A tyrosine near the C terminus of the target stands out at this site: it lies in a loop just beyond a largely hydrophobic helix, and the binder's N-terminal segment gathers around it. The target is a bacterial group II intron maturase-specific domain-containing protein, and its partner is a 67-residue minibinder.

Target: MYWSHEAFQDFRHRLRELTGRSWGVSMAYRIRKLNEYIRGWIQYFGLSEYYRPLPELDAWLRQRLRMCFWKQWRYVRTKVRELLKLGTAKKTAILTALSRKGPWHLSRTLATQTGMTNQWLAESLGLVSIRALWIALHYPT

Starting binder: PPLSPDDQEKVARYSRAAEAFDREHPDSSNKELAAYLRERFKGDAGPLFDFTMYLAIARVVRDRRNQ

Computed backbone of the complex, before any changes:
């Protein structure tokens, strides 16, 4: 069974809503809701053999979350402090936090990606991977 | 088919290890189970098996137990 194009577009739209900058919830709550939705969607549609878009969707989702964190860290001093806690080099953290570029652009920079790593998102925050769930469901034995 | 036969065998083997851990530690968190898998298989696993993969295996194993 294959998911329809419409089902996948609805999935992407819902993920965009759950990572919307105007939704004023904690990041922990947001990630819990993302995980619940992703798990439910993959369990319903995840027996499809079509998996090709999932790695790109995971990458996009992680960038959306980095953007949310960047916006939530309102002040330069907060951005620097949080990046330093996450292991970003001090000069890089300062230069990135002082940048006037938008949150989406900065979510793709070395500073935010070496600070808010894929490992940190998964290990510390519990973010699921859409592709990983699909794999685990398709190769059970 | 997205995975090599070697990676497919690893998913199956790690899932069986996750099932065994779940039986012995049913109250453990999914993060604890994922950390167990990461440590147990760190010398065996290839690049597919980061923490997100172990967490996914843990969640699928736990969801099946509750079915």
């Amino acid at each position: 069974m294959y998911w329809s194009h419409e089902a996948f577009q609805d999935f992407r739209h819902r993920l965009r809503e759950l990572t919307g900058r105007s939704w004023g919830v904690s990041m922990a709550y947001r990630i819990r809701k993302l995980n619940e939705y992703i798990r439910g969607w993959i369990q319903y549609f995840g027996l499809s053999e079509y998996y090709r878009p999932l790695p790109e969707l995971d990458a996009w989702l992680r960038q959306r979350l980095r953007m949310c964190f960047w916006k939530q860290w309102r002040y330069v001093r907060t951005k620097v402090r949080e990046l330093l806690k996450l292991g970003t080099a001090k000069k890089t953290a300062i230069l990135t936090a002082l940048s006037r570029k938008g949150p989406w652009h900065l979510s793709r920079t070395l500073a935010t990606q070496t600070g808010m790593t894929n490992q940190w998102l998964a290990e510390s925050l519990g973010l699921v991977s859409i592709r990983a769930l699909w794999i685990a469901l398709h190769y059970p034995t | 088919p997205p995975l090599s036969p070697d990676d497919q065998e690893k998913v199956a083997r790690y899932s069986r290890a996750a099932e065994a851990f779940d039986r012995e530690h049913p109250d453990s968190s999914n993060k604890e189970l994922a950390a167990y898998l990461r440590e147990r298989f760190k010398g065996d696993a290839g690049p597919l098996f980061d923490f997100t993969m172990y967490l996914a295996i843990a969640r699928v194993v736990r969801d099946r137990r509750n079915q």

Nothing here is measured; all structures and effects on binding are computational predictions.

That tyrosine, target Y139, meets binder L3, Q8 and V11. The binder's third helix lays M53, A56 and V60 against the target helix spanning A132 to L137. On the flanks, binder R38 pairs with target E123, and binder D63 with target R39. Each design is built on, and compared with, the baseline, meaning the best binder so far.

## Design 1: V60→L

The V60→L variant has lower predicted affinity than the baseline. In helix 3, the valine rests on target A136 and L137; leucine keeps both and also reaches L133. An extra contact need not help, and the longer side chain probably crowds a spot that valine already fills. Valine stays.

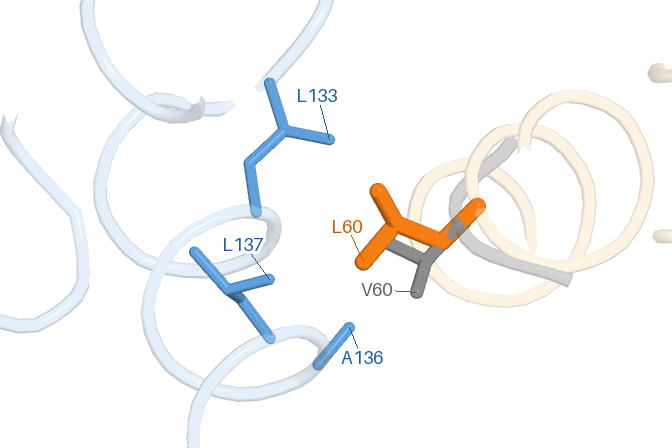
V60→L, with the old side chain in gray, the new one in orange, and target L133, A136 and L137 in blue. Each close-up shows one of several predicted models, with close polar atoms joined by dashes; the text goes by what most predictions agree on, which may be fewer bonds.

## Design 2: K31→Q

Introducing K31→Q leaves the computed affinity about the same. The lysine, in helix 2, hydrogen-bonds to the backbone of target S124, whereas glutamine lies against target G126. This looks like an even trade of modest contacts, and the baseline stands.

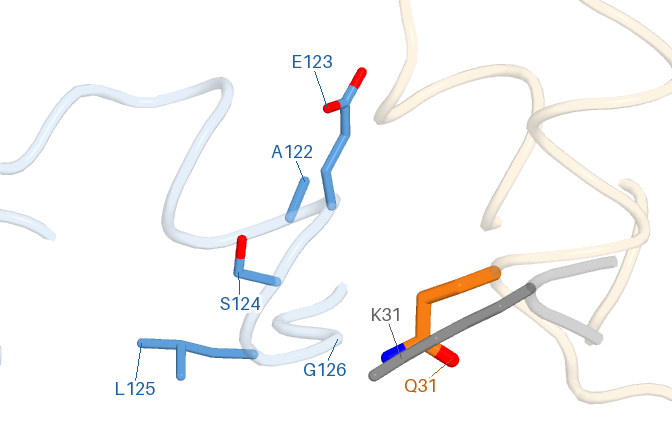
K31→Q beside the target stretch from A122 to G126.

## Design 3: M53→Q/V60→T/R64→Y

Modelling suggests that with M53→Q/V60→T/R64→Y the binder loses much of its affinity. In the baseline, M53 covers target A132, I135 and A136, V60 sits on A136 and L137, and R64 only grazes the surface. The variant cannot be placed reliably and is dropped. Putting polar groups on a hydrophobic patch is a likely cause, though the three effects cannot be separated.

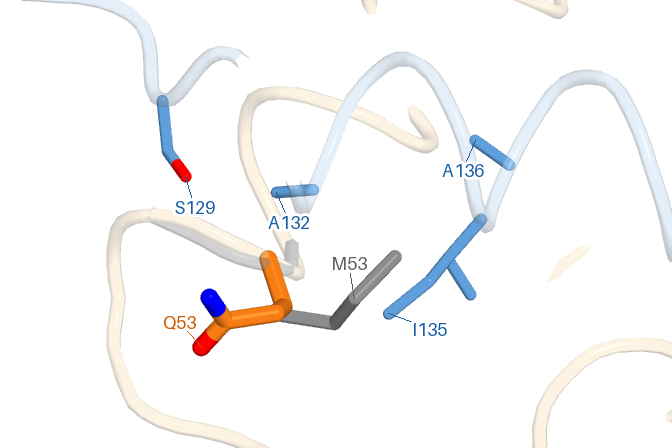
M53→Q, overlaid on the baseline pose, with target S129, A132, I135 and A136.

## Design 4: D63→R

The model says D63→R weakens the interface. Late in helix 3, the aspartate makes a salt bridge with target R39 and a hydrogen bond to target Q43. Arginine still bonds to Q43 but gives up the bridge, and a positive charge near R39 is presumably unwelcome too. Aspartate is kept.

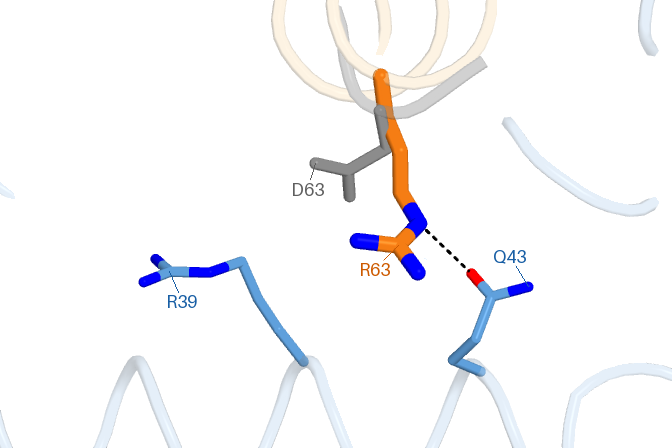
D63→R with target R39 and Q43.

## Design 5: K31→H

Modelled in complex with the target, K31→H seems no different as a binder. The hydrogen bond to the target backbone moves from S124 to E123. Apparently this position accepts several polar side chains and does not need a full positive charge. The baseline is unchanged.

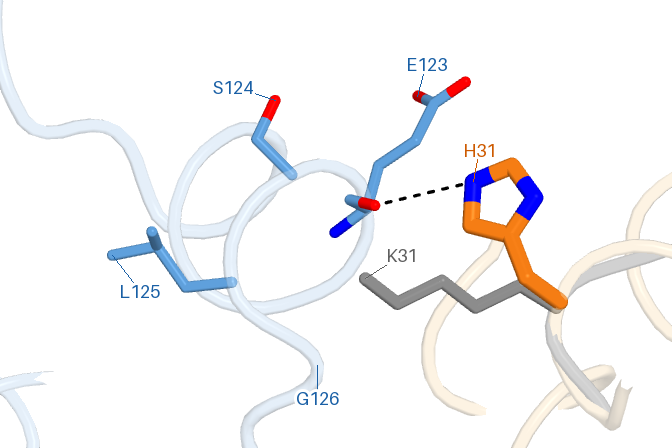
K31→H next to target E123, S124, L125 and G126.

## Design 6: I57→L

The I57→L variant is expected to bind about as strongly as the baseline. This helix 3 isoleucine only brushes target A136, while leucine settles against it. Elsewhere, binder K31 loses its hydrogen bond to target S124. The two changes may cancel, or both may matter little; leucine is not adopted.

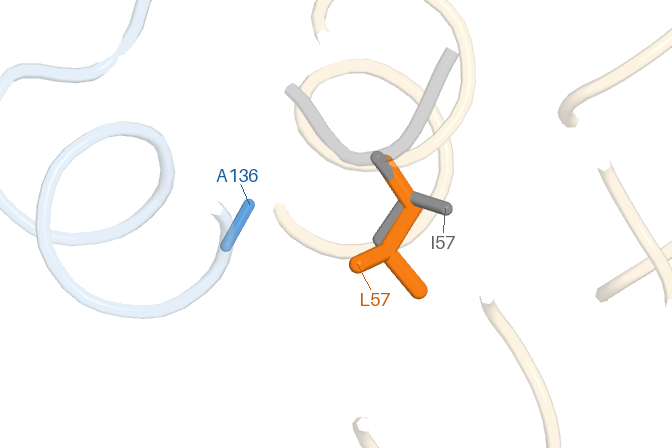
I57→L with target A136.

## Design 7: R16→H

For R16→H, predicted affinity is similar to the baseline's. The arginine, in helix 1, just reaches target T141, and histidine makes no lasting contact. There seems to be little to lose at this edge, and arginine remains.

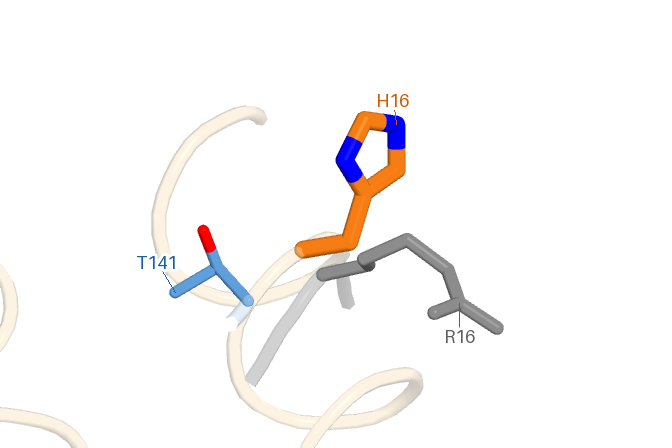
R16→H with target T141.

## Design 8: Y14→A/K31→Q/D50→T

Introducing Y14→A/K31→Q/D50→T raises the predicted affinity, and all three replacements enter the baseline. Binder positions 14, in helix 1, and 50, in the loop before helix 3, have no persistent target contact before or after. Q31 again trades the bond to target S124 for contact with G126, and binder R59 now leans on target R39. Since K31→Q alone is neutral, the other two or the combination probably matter, but the contacts do not show how.

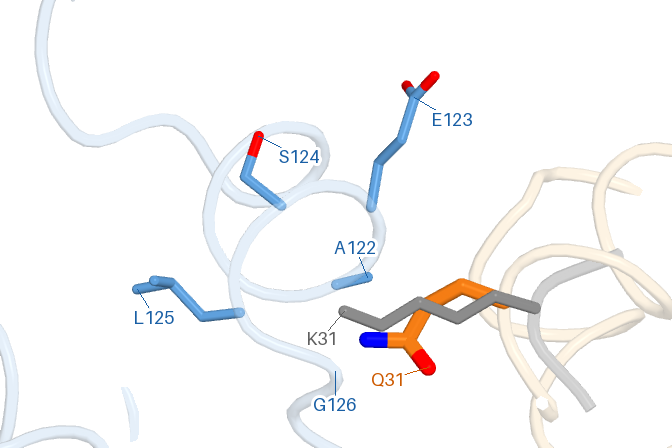
K31→Q with target A122, E123, S124, L125 and G126.

## Design 9: T52→W/D63→Q/R64→H

Modelling suggests a large loss of affinity upon T52→W/D63→Q/R64→H, all in helix 3. Threonine touches target S129, and tryptophan spreads onto R62, N118 and A122 as well. Q63 keeps the hydrogen bond to target Q43 but cannot form the salt bridge with R39, which also loses its packing against binder R59. H64 gives up an already faint contact. The missing charge pair and the bulky ring are both plausible causes, and the set is discarded.

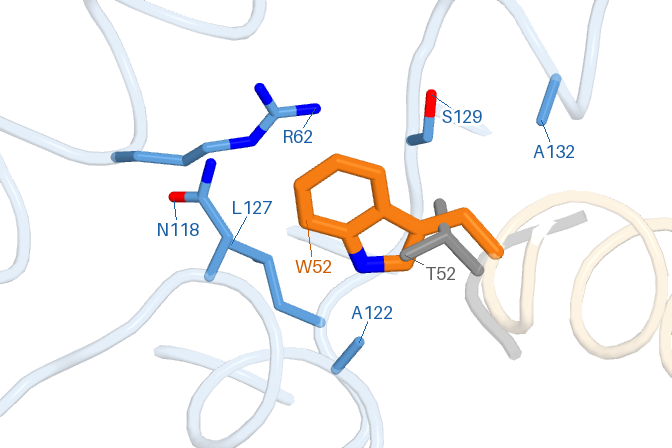
T52→W among target R62, N118, A122, L127, S129 and A132.

## Design 10: F51→R

According to the model, F51→R weakens the interface. At the start of helix 3, the phenylalanine lies on target A122 and E123. Arginine leaves A122, touches Q119 and forms a salt bridge with E123, but binder R38 loses its own bridge to that glutamate. Binder Q31 gains a backbone bond to E123, while it and binder L55 come off target G126. The new charge pair seems merely to displace an old one at a cost in packing, so F51 stays.

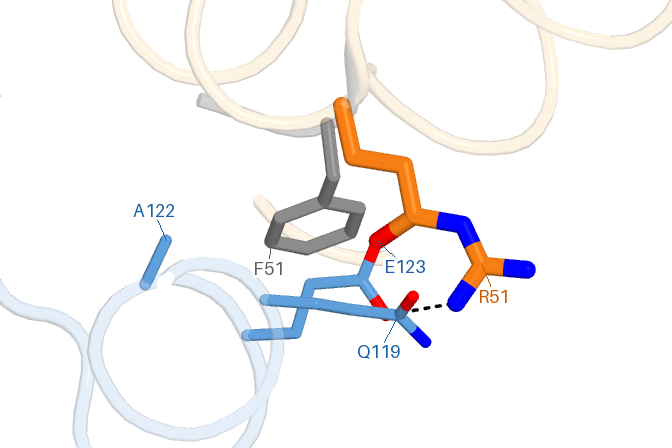
F51→R with target Q119, A122 and E123.

## Design 11: A56→I

In the modelled complex, A56→I appears to be a far weaker binder. The alanine, midway along helix 3, sits against target A132 and L133, and with isoleucine no dependable arrangement emerges. The helices probably approach too closely here to admit a branched side chain. Alanine is retained.

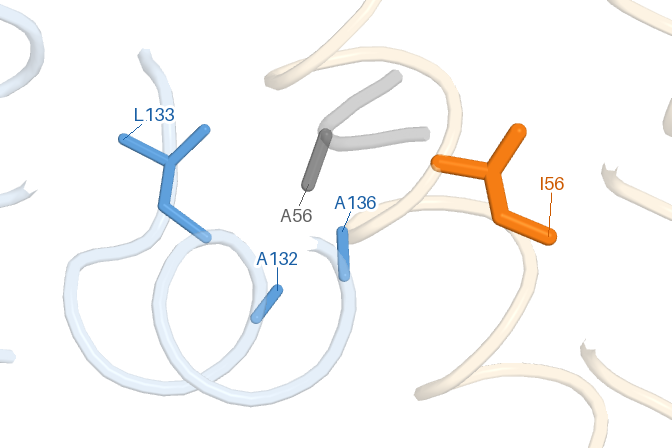
A56→I, overlaid on the baseline pose, with target A132, L133 and A136.

## Design 12: P2→E/L48→I/M53→G

The P2→E/L48→I/M53→G variant is predicted to bind far less strongly than the baseline, and is set aside. The two loop residues start with only glancing contacts, P2 with target Y51 and Y139, and L48 with target R131 and I135. The variant's position is too uncertain to read new ones. Glycine would strip away the methionine's cover of target A132, I135 and A136 and could loosen helix 3, making it the main suspect, though it is not tested alone.

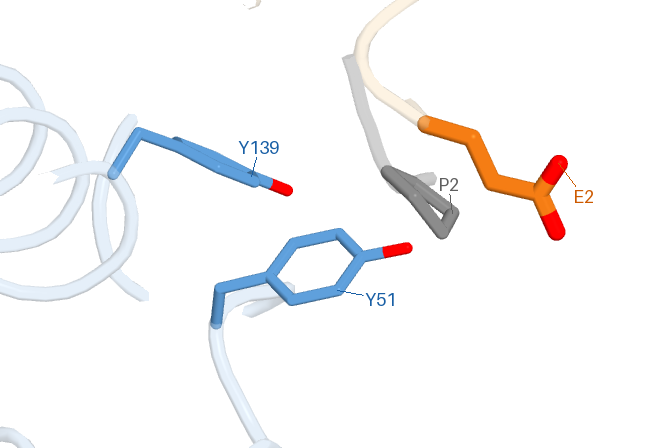
P2→E, overlaid on the baseline pose, with target Y51 and Y139.

## Design 13: T52→S

The T52→S variant has higher predicted affinity and becomes the baseline. Threonine presses on target S129, whereas serine only skims R62, A122, S129 and A132. No new firm contact explains the gain. Removing a methyl group while keeping the hydroxyl may let the start of helix 3 seat more comfortably.

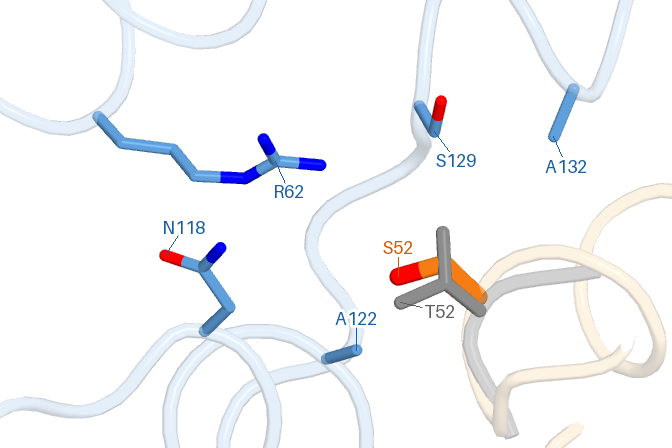
T52→S among target R62, N118, A122, S129 and A132.

## Design 14: L3→F/S15→H/V60→I

Introducing L3→F/S15→H/V60→I sharply lowers the computed affinity. In the baseline, L3 nestles against target I135 and Y139, S15 hardly reaches T141, and V60 meets A136 and L137. All three side chains grow, and the model finds no convincing placement. Crowding at position 3 or 60 is a reasonable guess, the latter echoing V60→L. None is carried forward.

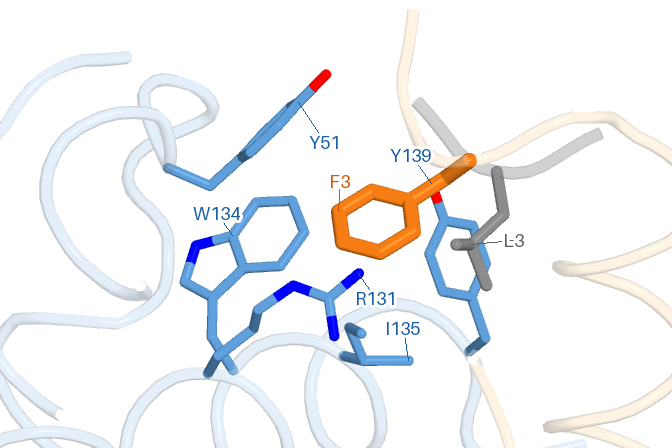
L3→F with target Y51, R131, W134, I135 and Y139.

## Design 15: A56→D

Modelling suggests that A56→D costs the binder a great deal of affinity, and the complex is no longer well defined. Aspartate would push a charge against target A132 and L133, where shedding its water should be expensive. Since hydrophobic isoleucine also fares badly, size is probably a problem as well. Alanine stays.

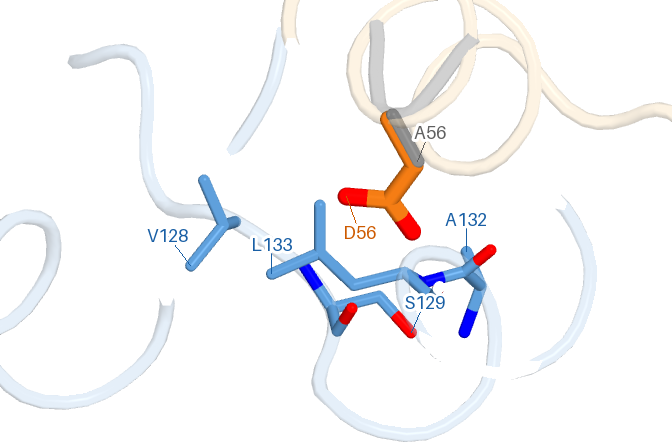
A56→D, overlaid on the baseline pose, with target V128, S129, A132 and L133.

## Design 16: R59→Y

The model says R59→Y strengthens the interface, and the replacement joins the baseline. This helix 3 arginine lies against target R39 and V128 and hydrogen-bonds to the backbone of G126, but it holds a positive charge close to that of R39. Tyrosine keeps the packing on both residues and drops the hydrogen bond. Binder L55 gains contact with target V128, while binder R64 leaves target P140. Relief of charge repulsion by a neutral ring is the likeliest explanation.

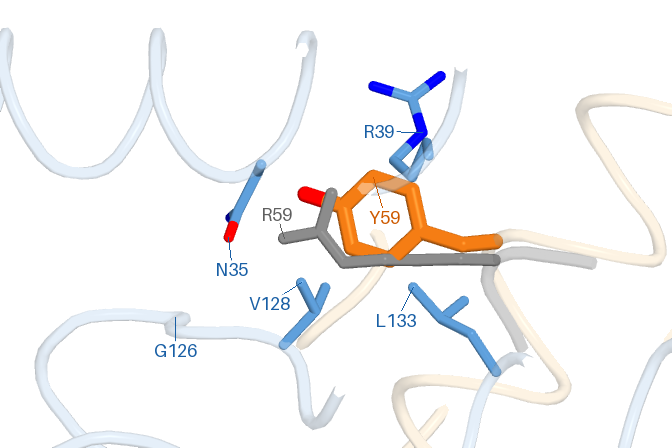
R59→Y with target N35, R39, G126, V128 and L133.

## Design 17: F51→L

Modelled with the target, F51→L looks like a weaker binder. Leucine holds on to target E123 but loses A122, and binder Q31 slips off target G126. New contacts from binder V11 to target I135 and from binder A12 to target T141 apparently do not compensate. Arginine also loses A122, suggesting that the ring's reach matters. Phenylalanine is kept.

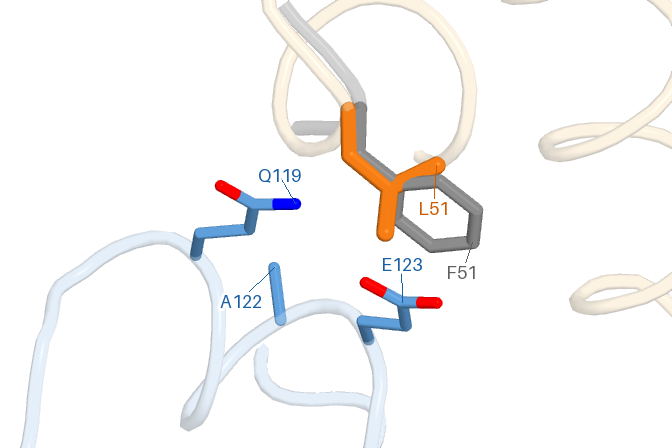
F51→L with target Q119, A122 and E123.

## Design 18: P1→E

The P1→E variant is expected to bind about as strongly as the baseline. The N-terminal proline has no stable target contact, while glutamate makes a backbone hydrogen bond to target Y51. A bond at a presumably mobile chain end may be worth little, and the replacement is not adopted.

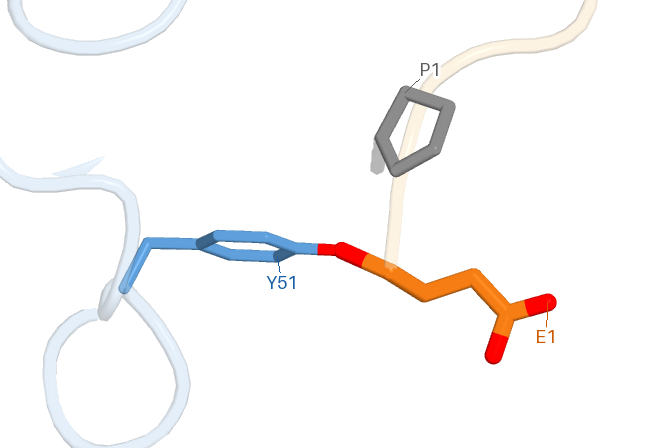
P1→E with target Y51, the earlier binder overlaid on the new pose.

## What the target wants

The best binder is design 16, which carries Y14→A/K31→Q/D50→T/T52→S/R59→Y. It is predicted to bind far better than the starting binder, with a confidently modelled interface.

Final binder: PPLSPDDQEKVARASRAAEAFDREHPDSSNQELAAYLRERFKGDAGPLFTFSMYLAIAYVVRDRRNQ

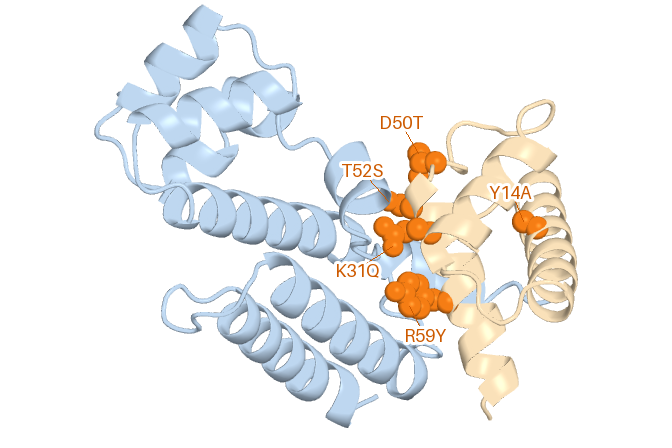
The final complex, with the target in pale blue, the binder in pale orange, and side chains that differ from the start as orange spheres.

The predictions favor a closely fitted hydrophobic face on binder helix 3: alanine at 56 against target A132 and L133, valine at 60 against A136 and L137, and phenylalanine at 51 over A122 and E123. Serine suits position 52 better than threonine. Binder M53, on the target helix, and L3, beside target Y139, also look worth keeping, although they are only replaced in combinations.

Around that face, the predictions favor respecting the target's charges. Target R39 is best met by an aspartate at binder position 63 and a neutral tyrosine at 59, while target E123 already has a partner in binder R38. Binder positions 1, 16, 31 and 57 tolerate the single replacements tried. The things to avoid are extra bulk at 56 or 60, polar groups on the hydrophobic face, loss of the ring at 51, and positive charge near target R39.